# Designing a nanobody against a RatA family toxin

The target, a bacterial RatA family toxin from a type II toxin-antitoxin system: MQHSDSKHLPYSCRQWFTLVADIESYPAFLPGWSSARILQSDGSRLQVEQQLRLGPLDLRFHSTAQLENCTRILITSNDGPFRNMTIDWRFAPLPEDHCQVSVEITLALRAGLLKRPLEQALGHSSGQLLRLFEQRAHALYSVR

The starting nanobody: EVQLVESGGGLVQAGGSLRLSCVASGITIEYLRMAWYRQPPGNERDWVATIFIDLIKYADSVKGRFTVSRDNAKNTLYLQMNSLEPEDTATYYCWDKLRDIWGQGTLVTVSS

This is the structural model for those sequences.
């Protein structure tokens, strides 16, 4: 599976980068996330443990997030349900302190029955992932 | 050999201000979740504020009076404390959540 989405959004790229990098907050606003913990940090590289509850399935995996200040967050995993997972976030500045937020998701799964639940949780088929992050950004950054 | 070293504490009259510093060595703090805590005399440690990149949260008791900031070039976390009250008297600690490492603390005494 490979999917991409891109939107021109309000708020700065620094604000979007911070929101996406705050992986431990994902359970608060992403459906299906039951936990997320940063286990290790080595400068700009994070080791993360996450759990997903997808119907009757509980899936746990580890990932590495590489942070490139305000421009990119690259998340990779070959653990748990993922033979290979890549989530590549990119942030490009726009006028009026807005940001073009892009995400590319590539998944190779160990079991075919996991494909549909994971595709729905990541929102690739409906563009729901960016929409959830946009709603979260309004909650965090919209004053008044 | 990761170390956090707080400084800037002292005696101040109510209504006054202090700026605390937490200098980190052995780690880079830019992408870390860090916090300020305080321990009033004879009491347990209380959470004051948390910072992660540009996301900052404050305890209700200090909102509007305290400000957290970070200088990545100096690898230093700050706590600006304004409008100090005697109830703010405590030893103030900075904390690295990931490694569960605390500084030695810096004492703030607010007199009436």
């Amino acid at each position: 599976m490979q999917h991409s989405d891109s939107k021109h959004l309000p708020y700065s790229c620094r604000q979007w980068f911070t929101l996406v990098a705050d992986i431990e907050s994902y359970p608060a606003f992403l459906p299906g996330w039951s936990s997320a913990r940063i286990l290790q940090s080595d400068g700009s590289r994070l080791q993360v443990e996450q759990q997903l509850r997808l119907g009757p399935l509980d899936l746990r995996f580890h990932s590495t997030a590489q942070l490139e200040n305000c421009t990119r967050i690259l998340i990779t995993s070959n653990d748990g349900p993922f033979r290979n997972m890549t989530i590549d976030w990119r942030f490009a500045p726009l006028p009026e302190d807005h940001c073009q937020v892009s995400v590319e998701i590539t998944l190779a799964l160990r079991a075919g029955l996991l494909k549909r639940p994971l595709e729905q949780a990541l929102g690739h088929s409906s563009g729901q992932l960016l929409r959830l992050f946009e709603q979260r950004a309004h909650a965090l950054y919209s004053v008044r | 050999e990761v170390q956090l070293v707080e400084s800037g504490g002292g005696l101040v009259q109510a209504g006054g201000s202090l700026r605390l510093s937490c200098v980190a060595s052995g780690i880079t703090i830019e992408y870390l979740r860090m916090a300020w805590y305080r321990q009033p005399p004879g009491n347990e440690r209380d959470w004051v504020a948390t910072i992660f990149i540009d996301l900052i949260k404050y305890a209700d008791s200090v909102k509007g009076r305290f400000t957290v900031s970070r200088d990545n070039a100096k690898n230093t976390l700050y706590l600006q404390m304004n409008s100090l009250e005697p109830e703010d008297t405590a030893t103030y600690y900075c904390w690295d959540k990931l490694r569960d490492i605390w500084g030695q603390g810096t004492l703030v005494t607010v007199s009436s």

The target site includes helical residues R14, F17, T18, A21 and E24, a strand from R37 to D42, strand residue L67, and loop residues D22, G43, S44 and N69. All structures and binding effects here are computed, not measured.

Numbering is sequential along each chain, with no antibody scheme. Every mutation is in the nanobody, and each mutant is made from and compared with the running best, initially the starting design.

## F52Y

What does F52Y do in CDR2? Predicted binding is about the same. Like phenylalanine, tyrosine rests against target A21 and D22. Its hydroxyl adds a hydrogen bond to the A21 backbone, without evident benefit.

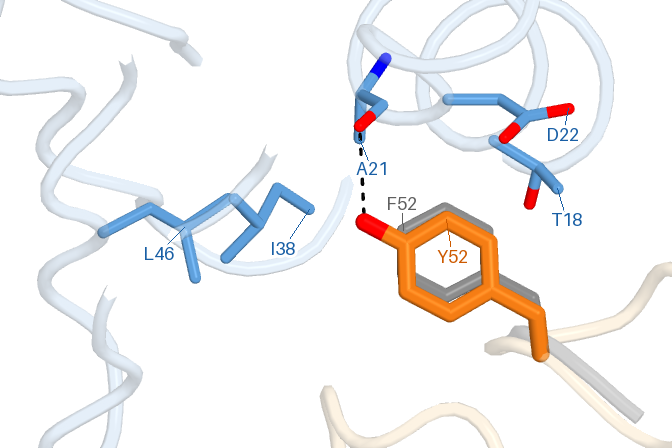
F52Y near target A21 and D22, with the old side chain gray, the new one orange and target residues blue. Each close-up shows one of several predicted models, with close polar atoms joined by dashes; only those that persist from model to model count as bonds in the text.

## Y31W and K97N

How do Y31W in CDR1 and K97N in CDR3 fare? Together they are predicted to destabilize the complex. Y31 lies against target F17, S44 and L67, and K97 forms a salt bridge with target E24. The mutant has no reliable pose, so the larger ring, the lost charge or both could be responsible.

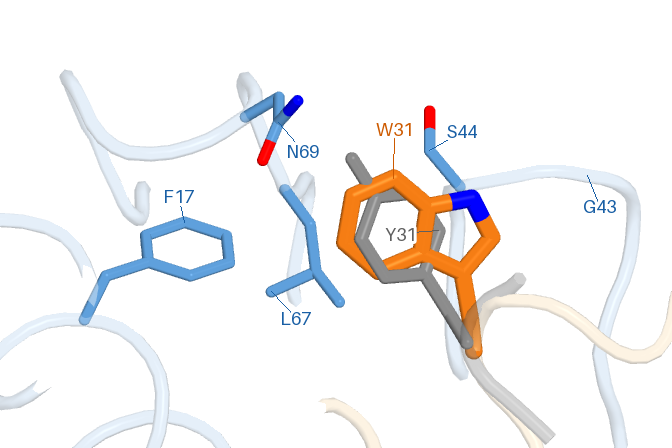
Y31W beside target F17, S44 and L67.

## R33Q and K97H

What about R33Q in CDR1 with K97H? Predicted binding is much weaker. R33 pairs with target D22 and E24, and K97 with E24. No dependable pose emerges, but removing both positive charges plausibly leaves this acidic patch uncompensated.

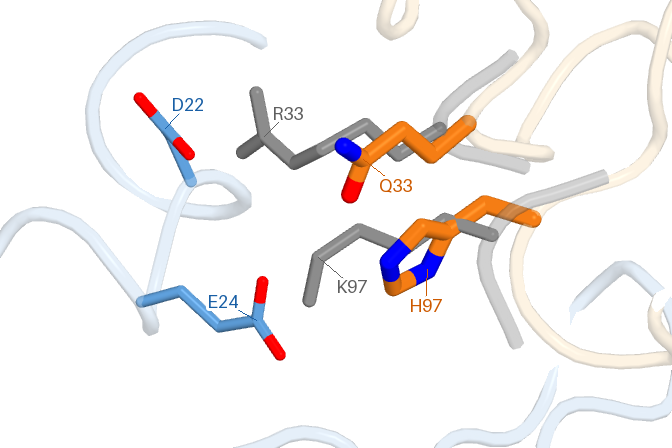
R33Q and K97H near target D22 and E24.

## L55V

How does CDR2 respond to L55V? The calculation disfavors it. Leucine touches target T18 and D22. Valine is shorter and branches closer to the backbone, which may fit poorly, though the mutant cannot be placed with confidence.

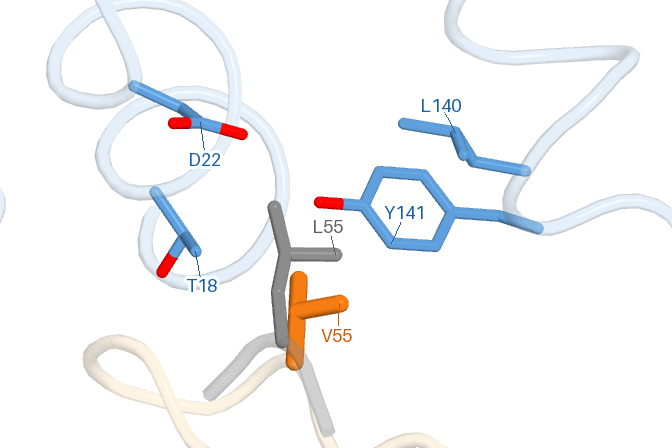
L55V with target T18 and D22.

## E30D and F52Y

What happens when E30D in CDR1 joins F52Y? The pair is predicted to destabilize the complex, and its pose is uncertain. F52Y alone was neutral, which points to E30D or the combination. E30 only grazes target N69, so the contacts offer little explanation.

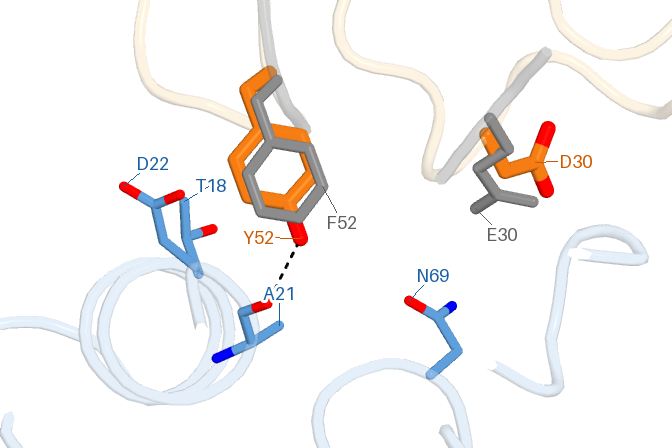
F52Y and E30D with target A21, D22 and N69.

## L32R and R99M

What follows from L32R in CDR1 and R99M in CDR3? Predicted binding hardly changes. R32 leans on target S41, which leucine only brushed. M99 loses arginine's hydrogen bond to the S41 backbone and finds no steady partner. The effects may be small or may cancel.

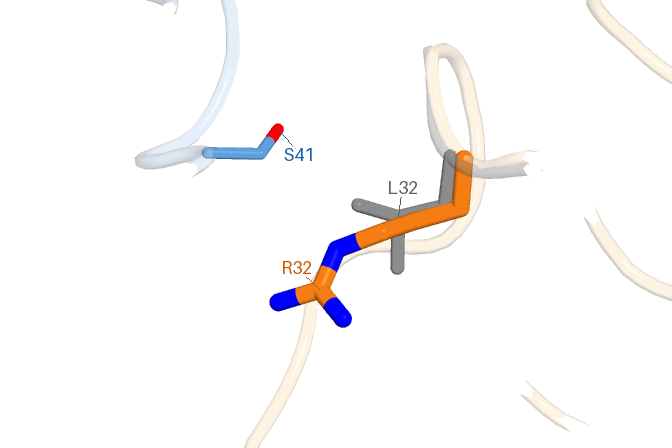
L32R beside target S41.

## L32Q

Does L32Q make a difference? The calculation shows no clear preference. Glutamine turns a glancing contact with target S41 into a hydrogen bond, perhaps only trading one it would make with water.

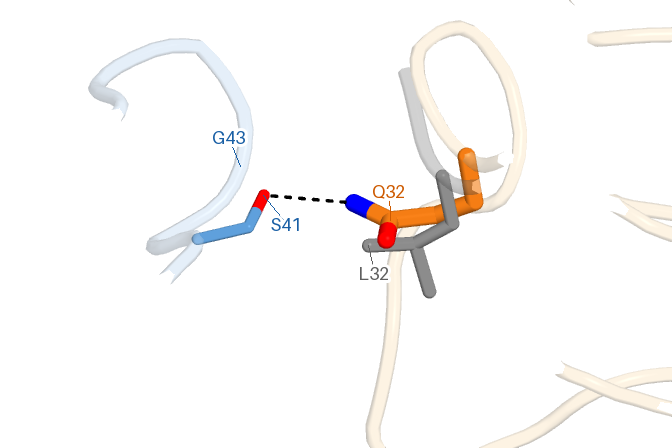
L32Q near target S41 and G43.

## E30Q and R33K

What do E30Q and R33K do together? Predicted binding stays about level. Q30 still grazes target N69. K33 gives up arginine's salt bridges and merely brushes target E24, while nanobody L55 loses touch with target D22. Keeping a positive charge nearby may be enough.

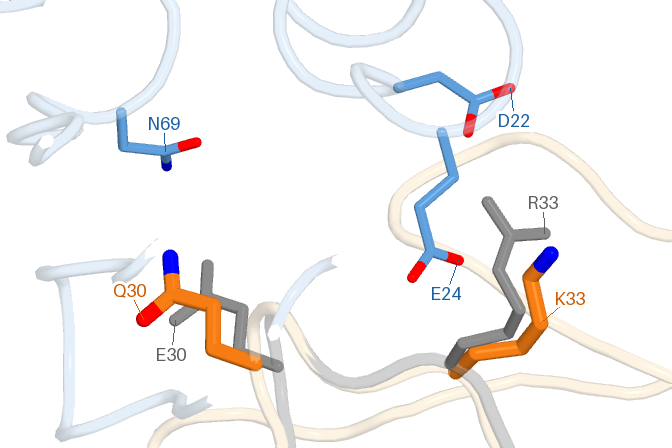
R33K and E30Q with target D22, E24 and N69.

## I53E

What is the effect of I53E in CDR2? It is predicted to destabilize the complex greatly. Isoleucine sits against target T18 on the helix. The mutant has no trustworthy pose, but partly burying a charge in place of a nonpolar side chain would likely be costly.

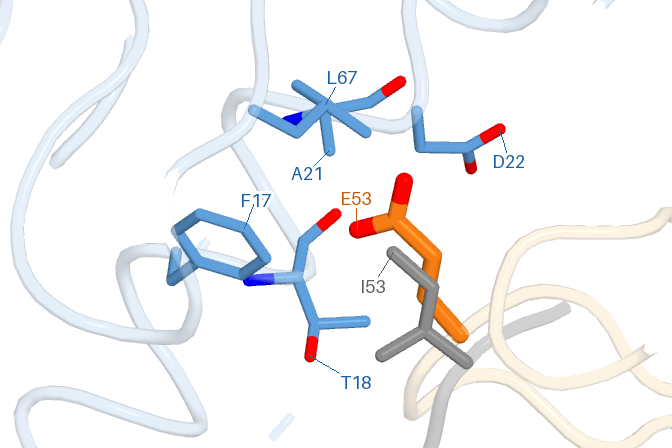
I53E laid onto the earlier design's pose, near target F17, T18 and D22.

## I53D

And the shorter acid, I53D? It is strongly disfavored by the calculation, again without a reliable pose. Both acids replace the nonpolar contact with target T18, suggesting that charge matters more than length.

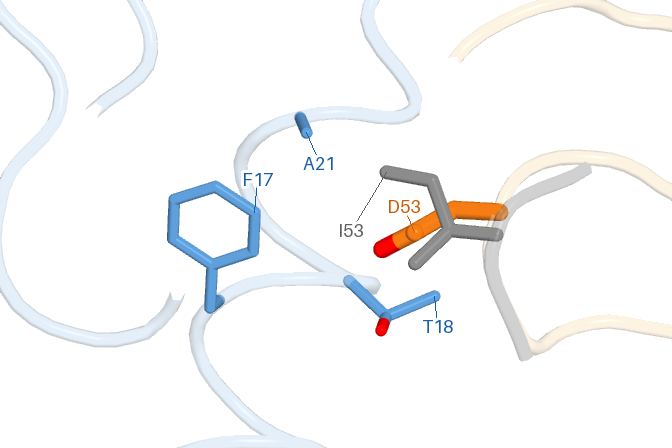
I53D laid onto the earlier design's pose, near target F17, T18 and A21.

## Y31M and F52Y

How does Y31M combine with F52Y? Predicted binding is far weaker, and the pose is unresolved. Since F52Y was neutral alone, suspicion falls on the flexible methionine, which may not reproduce a flat ring's fit against target F17 and L67.

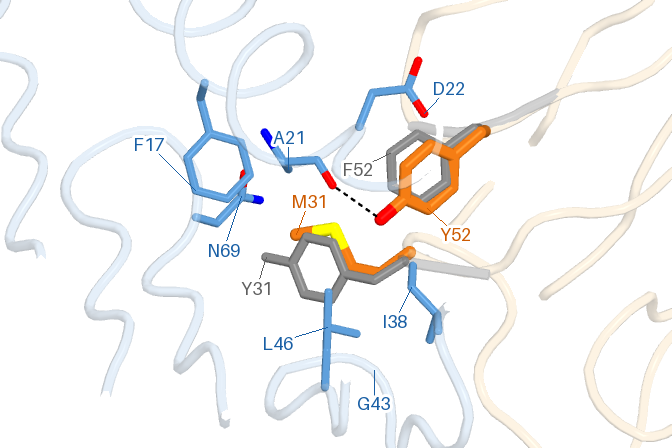
Y31M and F52Y with target F17, A21 and D22.

## I53T and L98E

What comes of I53T with L98E in CDR3? The calculation heavily disfavors them and yields no convincing pose. Threonine makes the contact with target T18 more polar, while glutamate puts a charge where leucine met target L39, Q40 and S41. Their effects cannot be separated.

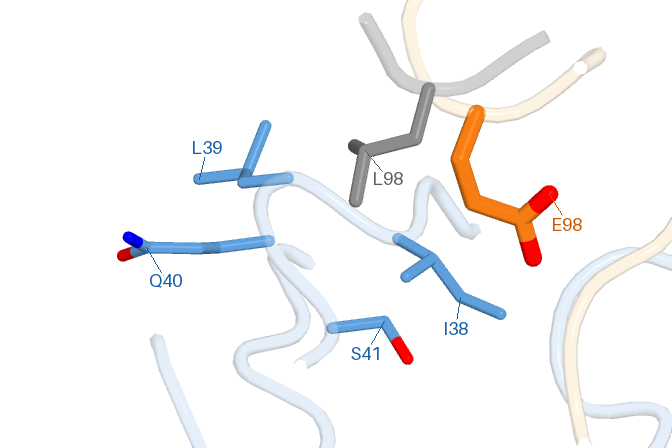
L98E beside target I38, L39, Q40 and S41.

## F52Y and L55I

Where does F52Y with L55I lead? Predicted binding is much weaker, with no dependable pose. Like valine, isoleucine branches next to the backbone, a shape that may not suit leucine's place by target T18 and D22. An interplay with Y52 remains possible.

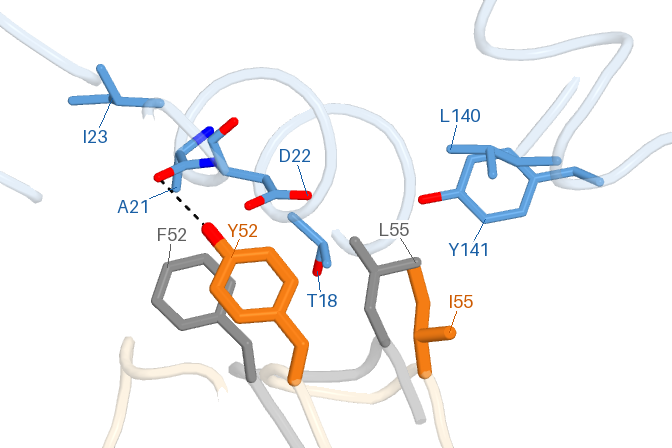
F52Y and L55I near target T18, A21 and D22.

## Y31F

What does Y31F change? Predicted stability is essentially unaltered. Phenylalanine keeps the contacts with target F17, S44 and L67 and also touches G43, so the hydroxyl appears dispensable.

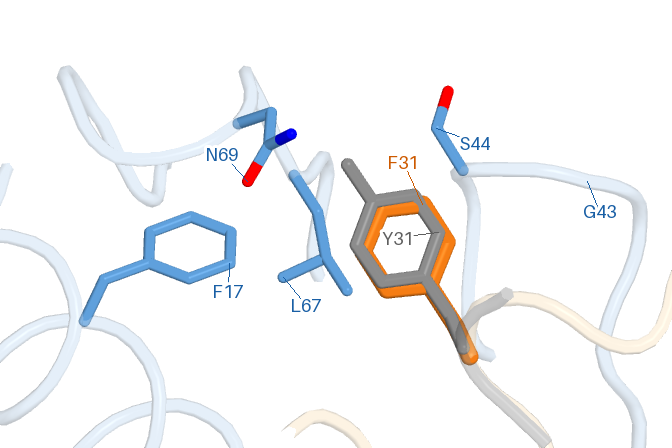
Y31F among target F17, G43, S44 and L67.

## E30Q and D54W

How does E30Q fare with D54W in CDR2? The pair is predicted to stabilize the complex and becomes the running best. Q30 still only skims target N69. W54 gives up aspartate's salt bridge with target R14, but lies against R14 and C70 and hydrogen-bonds to N69.

Nanobody T28, F52 and I53 gain contacts with target G43, T18 and F17, respectively, while R33 loses its bridge to E24 and L55 its contact with D22. Tryptophan's broad ring, well suited to lying along arginine, is the likelier cause, though D54W is not tested alone.

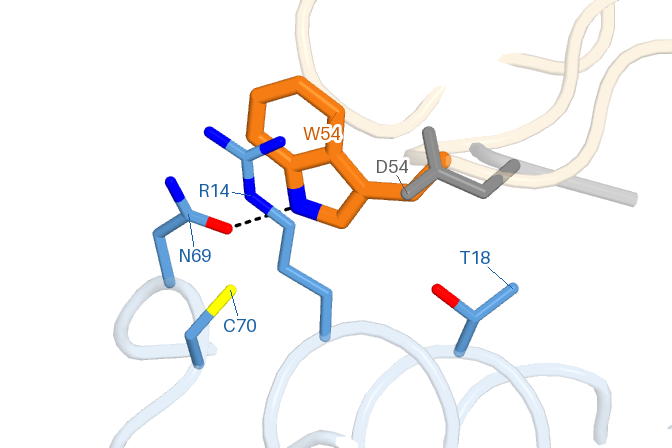
D54W with target R14, T18, N69 and C70.

## L98S

What does L98S do on top of E30Q and D54W? Predicted binding is stronger, and this mutant becomes the running best. Leucine lay against target I38, Q40 and S41. Serine keeps the I38 contact, hydrogen-bonds to E24 and makes a backbone hydrogen bond with R37.

Nanobody T28 now hydrogen-bonds with target S41, including backbone to backbone, and touches D42. The bond from W54 to target N69 and the bridge from K97 to target E24 disappear. The smaller side chain may let the loops settle differently along the strand.

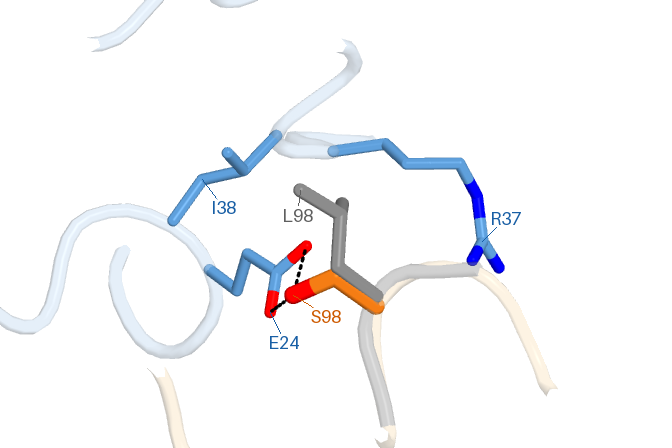
L98S with target E24, R37 and I38, the old binder laid onto the new pose.

## Y31I

What does Y31I do in this background? It is predicted to destabilize the complex severely, so the running best stays. No reliable pose is found, but branched isoleucine probably cannot cover target F17, S44 and L67 as a flat ring does.

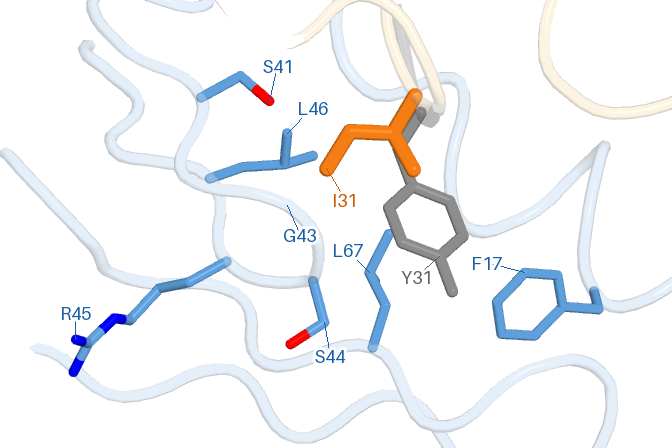
Y31I near target F17, S44 and L67.

## What this target wants from a binder

The best design overall carries E30Q, D54W and L98S: EVQLVESGGGLVQAGGSLRLSCVASGITIQYLRMAWYRQPPGNERDWVATIFIWLIKYADSVKGRFTVSRDNAKNTLYLQMNSLEPEDTATYYCWDKSRDIWGQGTLVTVSS

Its predicted binding is far stronger than the starting design's, with moderate confidence in the modelled interface.

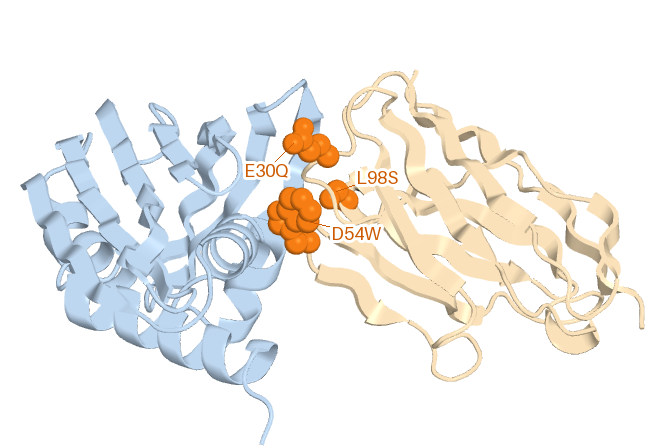
The final complex, with the target pale blue, the nanobody pale orange and side chains that differ from the start as orange spheres.

The predictions favor tyrosine or phenylalanine at nanobody position 31, against target F17 and L67. Along the target helix, they favor an aromatic ring at 52, nonpolar isoleucine at 53 and, tested only alongside Q30, tryptophan at 54 against R14.

Near the target's acidic patch, they support a positive charge at 33, where arginine pairs with D22, and a small, polar serine at 98, which reaches E24 and R37. Nanobody T28 and R99 add hydrogen bonds along the target strand, while position 32 tolerates some variety.

The calculations argue against acids at 53, isoleucine at 31 and valine at 55, and against removing the charges at 33 and 97 together. Tryptophan or methionine at 31, isoleucine at 55, aspartate at 30, threonine at 53 and glutamate at 98 are disfavored only as parts of pairs, so those warnings are less certain.